# Side-chain choices in a minibinder for a YcgL domain-containing protein

The target was a YcgL domain-containing protein from Planctomycetota.

Target sequence: MQPFHVYLYGPSQGPIATSFEDAADRLEQEPRLHFEPDGSFVWSLDAKEQIYGMLYDAQQQLQYVDLQGHCRLEIWQRLIVAIAGESADKCEVMVIPSRELKDLQAFERSKWGPLD

Starting binder sequence: GDEEIERRAAEMTEGVVARYIEAVGAQAREEGEDDSWVLSEAFLSRMRAFLLEAQRERLEAERAAQ

Predicted complex (target, then binder):
């Protein structure tokens, strides 16, 4: 399972349409996820599915999230919903270090899609 | 760089790691699982590196805003 390092954004590298507080509340509900008040979190389901994150906000408006780790597609999708709520399907992903921006579907195909 | 920022970032990072080990380890034990994977050296090393960089960046931003 290849790891990922991405920045999660809203549309066009814009803010994610949720508050820091709402995202934190949703993340804190996930089992095996440890969230810190400064916006950092670690989600470790077992030795092979582990994710680190840091929420960055401005005046409580969630701007973007730095995510690193590896997991199944199901876990990734749960994470994005936990972070962005109803805005999850509108998020975009910037792959690091290339800084290539992809919509969520394109990123998911590149990471968990069939091999060519 | 700034020795005080590095020291604080390291201290905060080790705090997060310790709390992660306790919280996730306890949850695994309550579920009857082997919790040895919570202490994976490879994972803890990556987690420390991520958190150290994130904490350093945050502390530097706070100082610059003063």
């Amino acid at each position: 399972m290849q790891p990922f390092h991405v920045y999660l954004y809203g549309p066009s590298q814009g803010p994610i349409a949720t508050s820091f507080e709402d995202a934190a509340d949703r993340l804190e509900q996930e089992p095996r996820l440890h969230f810190e008040p400064d916006g950092s979190f670690v989600w470790s389901l077992d030795a092979k599915e582990q994710i680190y994150g840091m929420l960055y906000d401005a005046q409580q408006q969630l701007q973007y999230v730095d995510l690193q780790g590896h997991c199944r597609l199901e876990i990734w999708q749960r994470l994005i919903v936990a972070i962005a709520g109803e805005s999850a399907d509108k998020c975009e992903v910037m792959v690091i270090p290339s800084r290539e921006l992809k919509d969520l579907q394109a990123f998911e195909r590149s990471k968990w899609g069939p091999l060519d | 760089g700034d020795e005080e920022i590095e020291r604080r970032a390291a201290e905060m990072t080790e705090g997060v790691v310790a709390r992660y080990i306790e919280a996730v380890g306890a949850q695994a034990r309550e579920e009857g699982e082997d919790d040895s994977w919570v202490l994976s050296e490879a994972f803890l090393s990556r987690m420390r590196a991520f958190l150290l960089e994130a904490q350093r960046e945050r502390l530097e931003a706070e100082r610059a805003a003063q």

Every structure and binding outcome here came from computation rather than experiment.

## The target's Arg32 and Asp38 loops

Round 1 tested Glu31→Gln in the binder's first helix, where the glutamate formed a salt bridge with target Arg32. The bottom line was poorer predicted binding, so the starting sequence remained the working design. Gln31 only grazed Arg32, and some packing elsewhere was lost. Since glutamine is similar in size but neutral, the missing charge was the likely cause.

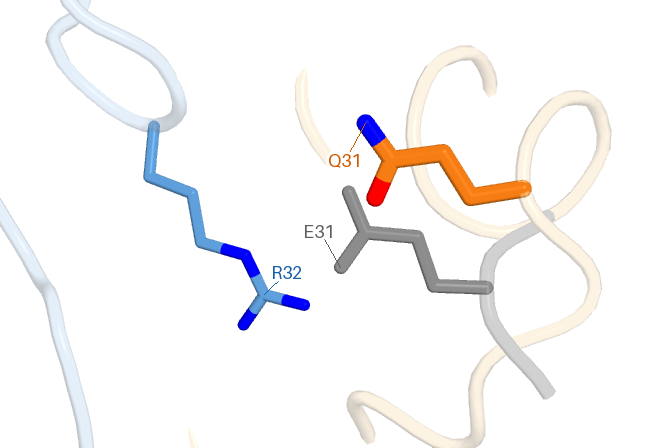
Glu31→Gln beside target Arg32, with the old side chain gray, the new one orange and the target blue. Dashes in these pictures mark polar contacts in a single prediction; a bond that most other predictions lack is treated as absent in the text.

Round 2 tried Ala28→Val, a turn away, where alanine scarcely reached target Arg32. When it came to this mutation, modelled binding got better, and it entered the working design. Val28 rested against Arg32, probably because its extra methyl groups could reach the arginine's long side chain.

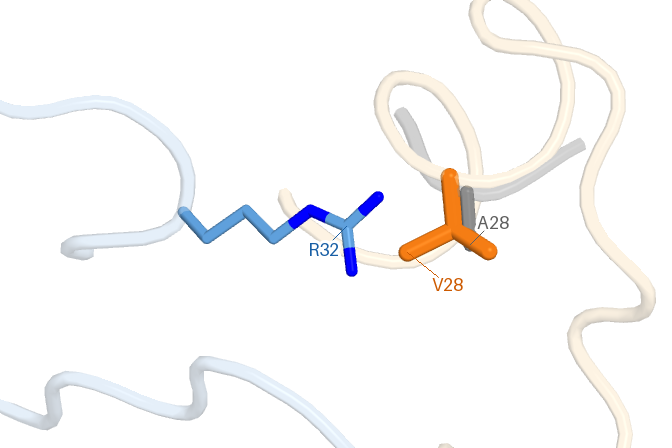
Ala28→Val beside target Arg32.

Round 3 made Gln55→Tyr in the second helix, replacing a hydrogen-bond partner of target Asp38. The computed verdict was favorable, and the mutation was kept. Tyr55 hydrogen-bonded to target Asp38 and Ser40 and lay against Asp38 and Met54. The ring plausibly covered surface that glutamine had left open.

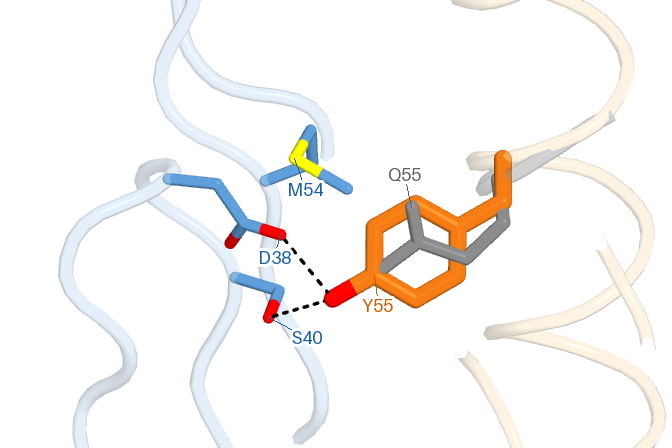
Gln55→Tyr with target Asp38, Ser40 and Met54.

Round 4 combined Val24→Ile + Glu31→Trp. Both old residues met target Arg32, valine through packing and glutamate through charge. The variant was expected to bind far less tightly than the working design and was dropped. Both replacements touched Arg32, but the salt bridge from position 31 was gone. Lost charge or added bulk could have been responsible.

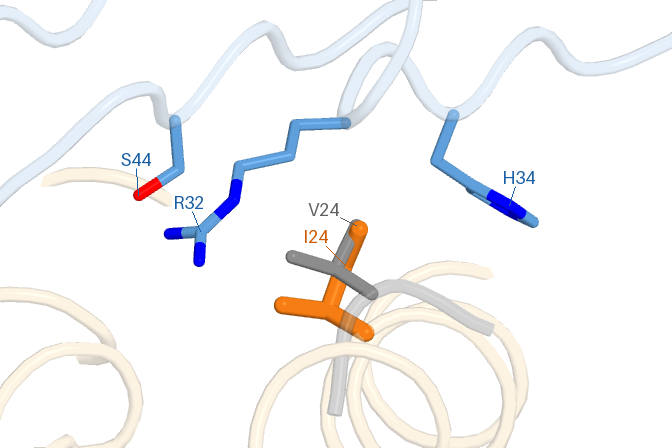
Val24→Ile with target Arg32, His34 and Ser44.

Round 5 paired Glu33→Leu + Phe50→Gln. Glu33, in the binder's loop, made another salt bridge to target Arg32, while Phe50, in the second helix, covered target strand residues Tyr52, Gly53 and Gln68. The upshot was much poorer predicted binding. Leu33 hardly met Arg32, and binder Gln50 retained only Tyr52. Either loss might have mattered, and neither mutation was kept.

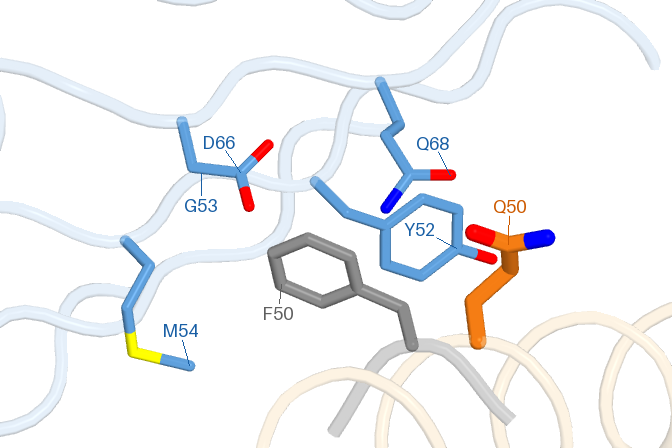
Phe50→Gln with target Tyr52, Gly53 and Gln68.

Round 6 tested Glu31→Leu + Arg58→Leu. Glu31 paired with target Arg32; Arg58, in the second helix, hydrogen-bonded to the target backbone at Asp38 and Leu55 and leaned on Met54. Modelled binding got much worse, and the pair was set aside. Leu31 only brushed Arg32, and Leu58 had no lasting contact. This round alone could not separate the two losses.

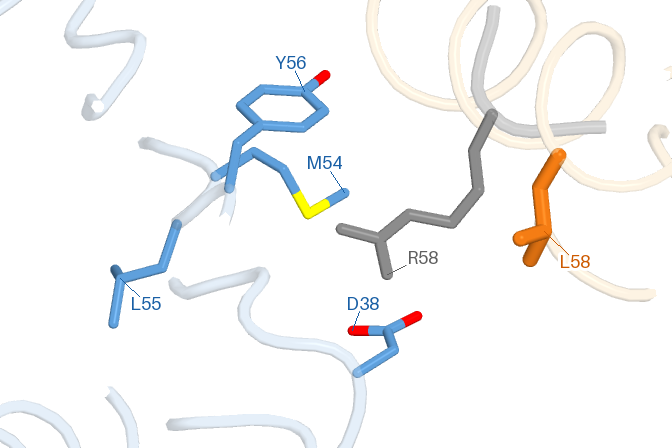
Arg58→Leu with target Asp38, Met54, Leu55 and Tyr56.

## Around the target's His34 and Ser44

Round 7 introduced Tyr20→Leu + Glu57→Asp. Tyr20, in the first helix, lay across target His34, Val42 and Ser44 and hydrogen-bonded to the serine; Glu57, in the second, skimmed target Tyr56. The computed call was strongly unfavorable, and both were discarded. Leu20 kept His34 and Val42 but lost Ser44, while Asp57 held no steady contact. Uncovering Ser44 may have contributed.

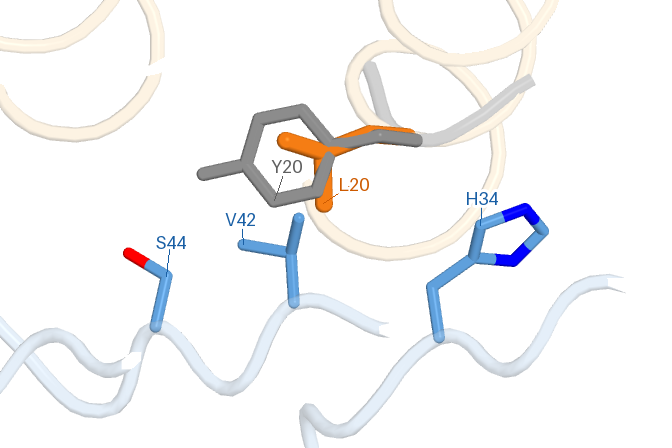
Tyr20→Leu with target His34, Val42 and Ser44.

Round 8 made Val24→Tyr, replacing the valine that sat against target Arg32. This variant was predicted to bind far more weakly than the working design, so valine stayed. Tyr24 still touched Arg32, and the contacts did not explain the drop. The ring may simply have been too large to fit comfortably.

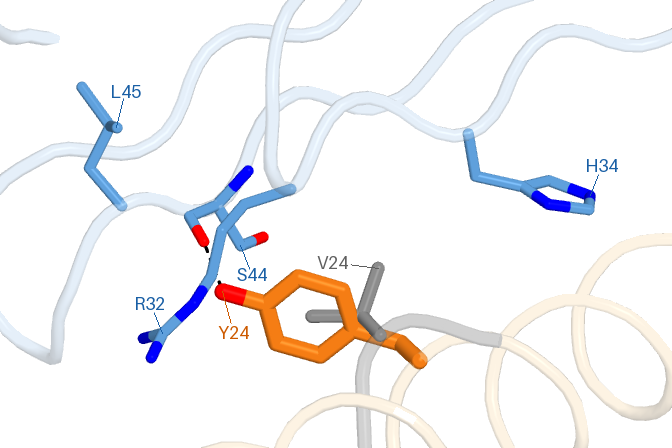
Val24→Tyr with target Arg32, His34, Ser44 and Leu45.

Round 9 tried Arg19→Asn + Val28→Asp in the first helix. Arg19 formed a salt bridge with target Glu36, and Val28 touched target Arg32. The result was much poorer predicted binding, and neither was retained. Asn19 reached Glu36 with a hydrogen bond instead, Asp28 found no stable partner, and binder Tyr20 and Val24 lost packing. New contacts elsewhere apparently could not compensate, and placing an acid near Arg32 had not produced a salt bridge.

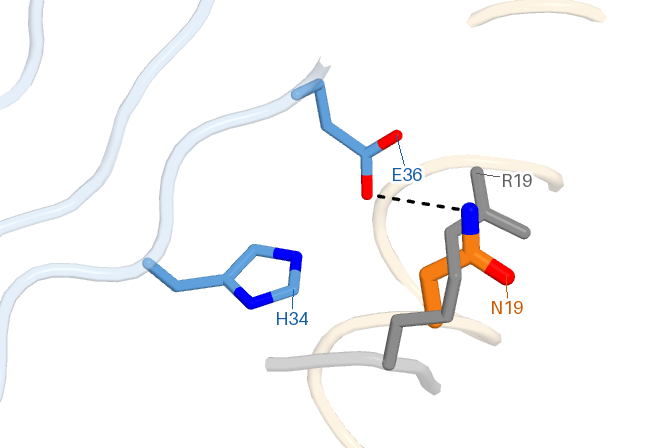
Arg19→Asn with target His34 and Glu36.

Round 10 combined Tyr20→Thr + Phe43→Leu. Tyr20 contacted target His34, Val42 and Ser44, and Phe43, in the second helix, touched target Gln50 and Tyr52. Here modelled binding got better, and both joined the working design. Thr20 kept His34 and Val42, Leu43 kept Gln50, and binder Val24 now reached Ser44. Smaller side chains may have let the helices settle differently, though neither mutation could be credited alone.

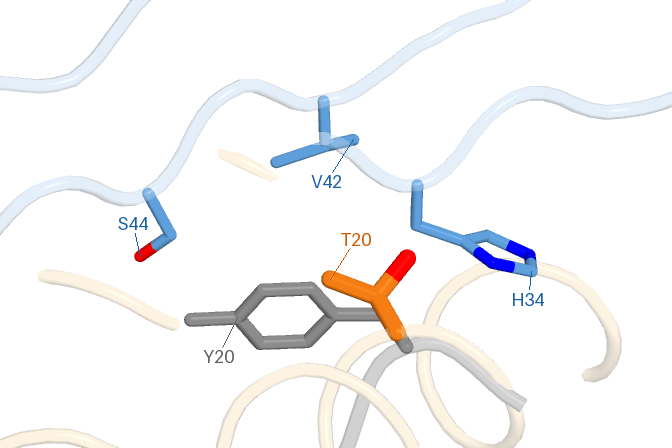
Tyr20→Thr with target His34, Val42 and Ser44.

Round 11 tested Thr20→Phe + Glu31→Leu, changing the threonine on target His34 and Val42 and the glutamate paired with target Arg32. The prediction was strongly unfavorable, and the working design stood. Phe20 kept threonine's partners, but Leu31 left the target, binder Val28 lost Arg32, and binder Val24 lost Ser44. The broken salt bridge was again a suspect, possibly alongside the larger ring.

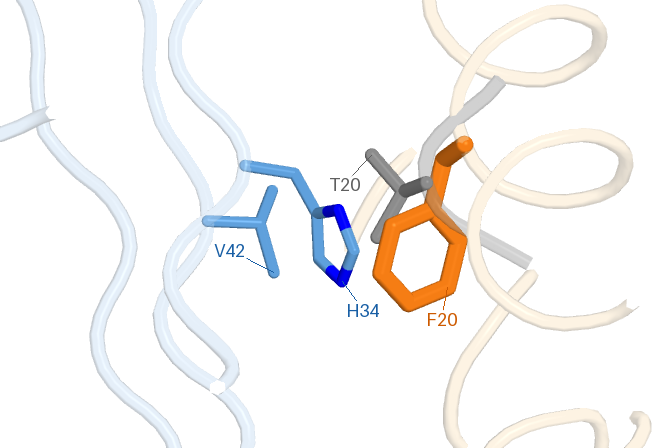
Thr20→Phe with target His34 and Val42.

## The target's Gln50 and Tyr52

Round 12 made Leu43→Thr, where leucine rested on target Gln50. The variant was expected to bind about as well as the working design, which kept leucine. Thr43 made only glancing contact with target Ser44, Gln50 and Tyr52, suggesting that leucine's packing had contributed little.

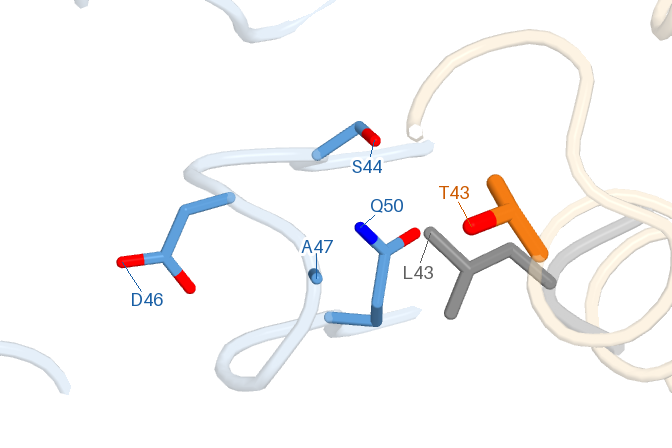
Leu43→Thr with target Ser44, Asp46, Ala47 and Gln50.

Round 13 paired Leu43→Val + Arg46→Pro in the second helix, where the old residues touched target Gln50 and Tyr52, respectively. The bottom line was improved predicted binding, and both were carried forward. Val43 and Pro46 kept the same partners, so contacts offered no explanation. Proline often disrupts helices but is tolerated near their beginnings, and might have steadied the backbone here; its effect was not isolated.

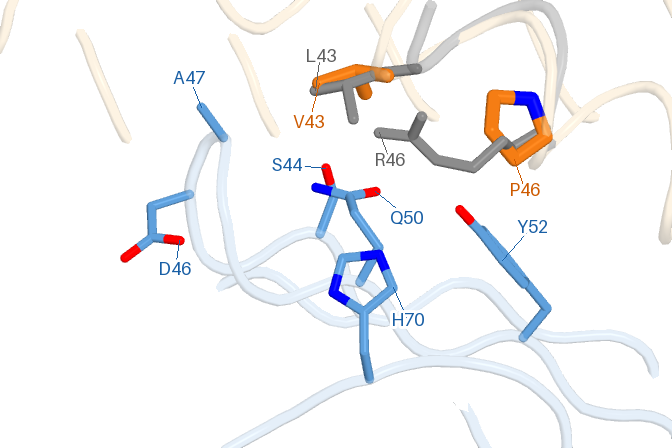
Leu43→Val + Arg46→Pro with target residues including Gln50 and Tyr52.

## The target's loops and the strands between them

Round 14 tried Arg58→Ala, replacing the arginine that reached target Met54 and the backbone of Asp38 and Leu55. Modelled binding stayed about where it was, and arginine remained. Ala58 made no persistent contact, so those interactions appeared dispensable. In hindsight, this pointed toward Glu31→Leu as the larger problem in round 6, although the surrounding sequence had since changed.

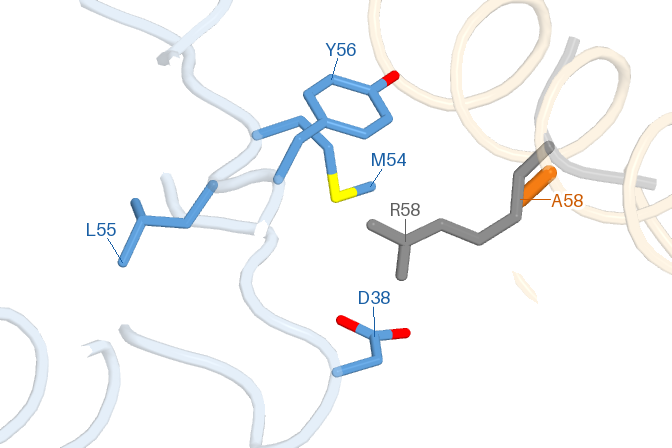
Arg58→Ala with target Asp38, Met54, Leu55 and Tyr56.

Round 15 combined Glu33→Val + Tyr55→Asn. Glu33 paired with target Arg32, while Tyr55 engaged target Asp38, Ser40 and Met54. The computed call was unfavorable, and the pair was dropped. Val33 lost hold of the target, Asn55 only grazed Asp38, and binder Arg58 traded its backbone hydrogen bonds for a salt bridge with Asp38. Losing the acid, the ring or both could account for the decline.

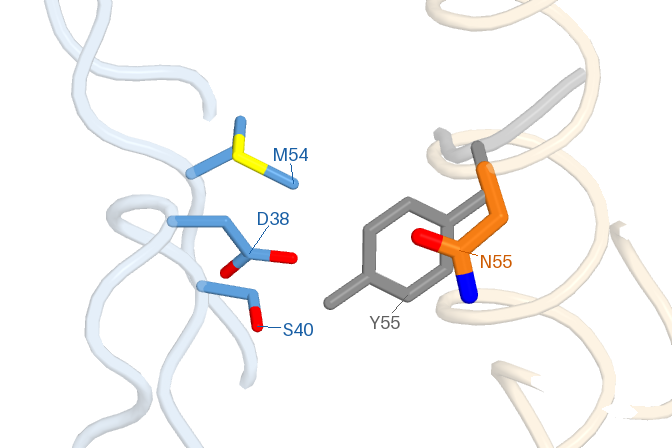
Tyr55→Asn with target Asp38, Ser40 and Met54.

Round 16 tested Val24→Ser, with valine now touching both Arg32 and Ser44 of the target. The variant was predicted to bind far less tightly than the working design and was not kept. Ser24 scarcely reached Ser44, and binder Thr20 and Val28 lost contact with His34 and Arg32, respectively. Together with round 8, this suggested a site suited to a compact hydrophobic side chain.

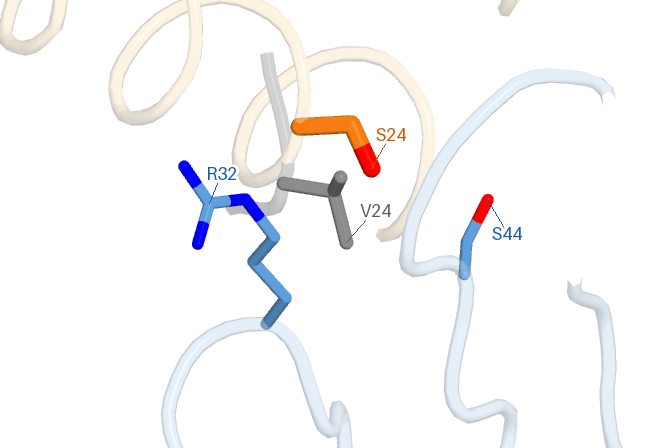
Val24→Ser with target Arg32 and Ser44.

Round 17 made Phe50→Asn, replacing the ring over target Tyr52, Gly53 and Gln68. The upshot was much poorer predicted binding, so phenylalanine stayed. Asn50 kept Tyr52 and hydrogen-bonded to target Asp66, but lost the other partners, and contacts shifted across the interface. New hydrogen bonds apparently could not replace a broad nonpolar face, consistent with the glutamine in round 5.

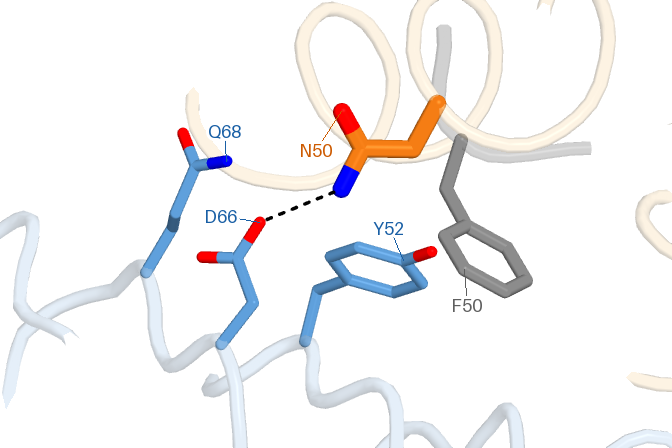
Phe50→Asn with target Tyr52, Asp66 and Gln68, the old binder superimposed on the new pose.

Round 18 tried Tyr55→Phe, removing the hydroxyl from a residue that hydrogen-bonded to target Asp38 and Ser40 and touched Met54. Modelled binding stayed essentially level, and tyrosine was retained. Phe55 lay against all three without the hydrogen bonds, implying that the ring had supplied most of the gain in round 3.

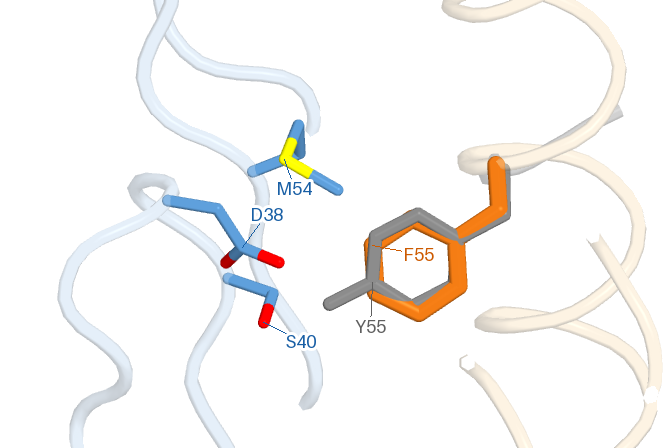
Tyr55→Phe with target Asp38, Ser40 and Met54.

## The whole interface

The best design overall was the one from round 13, carrying Tyr20→Thr + Ala28→Val + Phe43→Val + Arg46→Pro + Gln55→Tyr relative to the start. It was predicted to bind far better than the starting sequence, and its interface was modelled with confidence.

Final binder sequence: GDEEIERRAAEMTEGVVARTIEAVGAQVREEGEDDSWVLSEAVLSPMRAFLLEAYRERLEAERAAQ

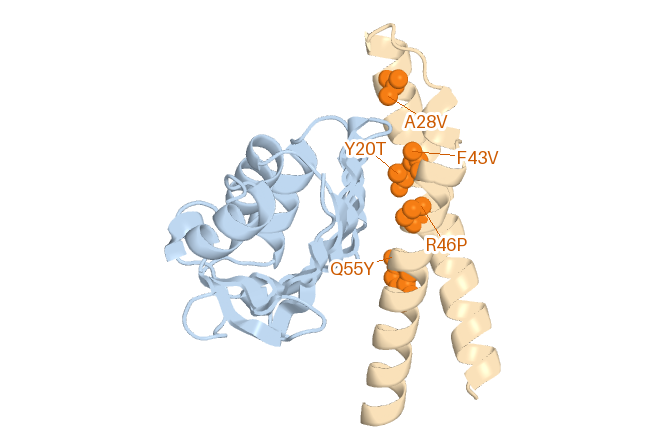
The final complex, with the target pale blue, the binder pale orange and side chains that differ from the start as orange spheres.

The predictions favored surrounding target Arg32 with both charge and compact nonpolar groups: binder Glu31 and Glu33 for salt bridges, Val24 and Val28 for packing. Every variant lacking either acid fared worse, although Glu33 was never changed alone. They also favored two aromatic rings on the binder's second helix, Phe50 over target Tyr52, Gly53 and Gln68, and tyrosine or phenylalanine at position 55 against target Asp38 and Met54.

Smaller residues at binder positions 20, 43 and 46 were favored in combination, while positions 43 and 58 each tolerated a loss of contact. Binder Arg19 paired with target Glu36, but was changed only alongside another residue. Binder Val16, Trp37 and Met47 supplied further packing and went untested.

The changes to avoid, according to the predictions, were removing the charge at position 31, putting a bulky ring or a small polar residue at 24, and exchanging the ring at 50 for an amide.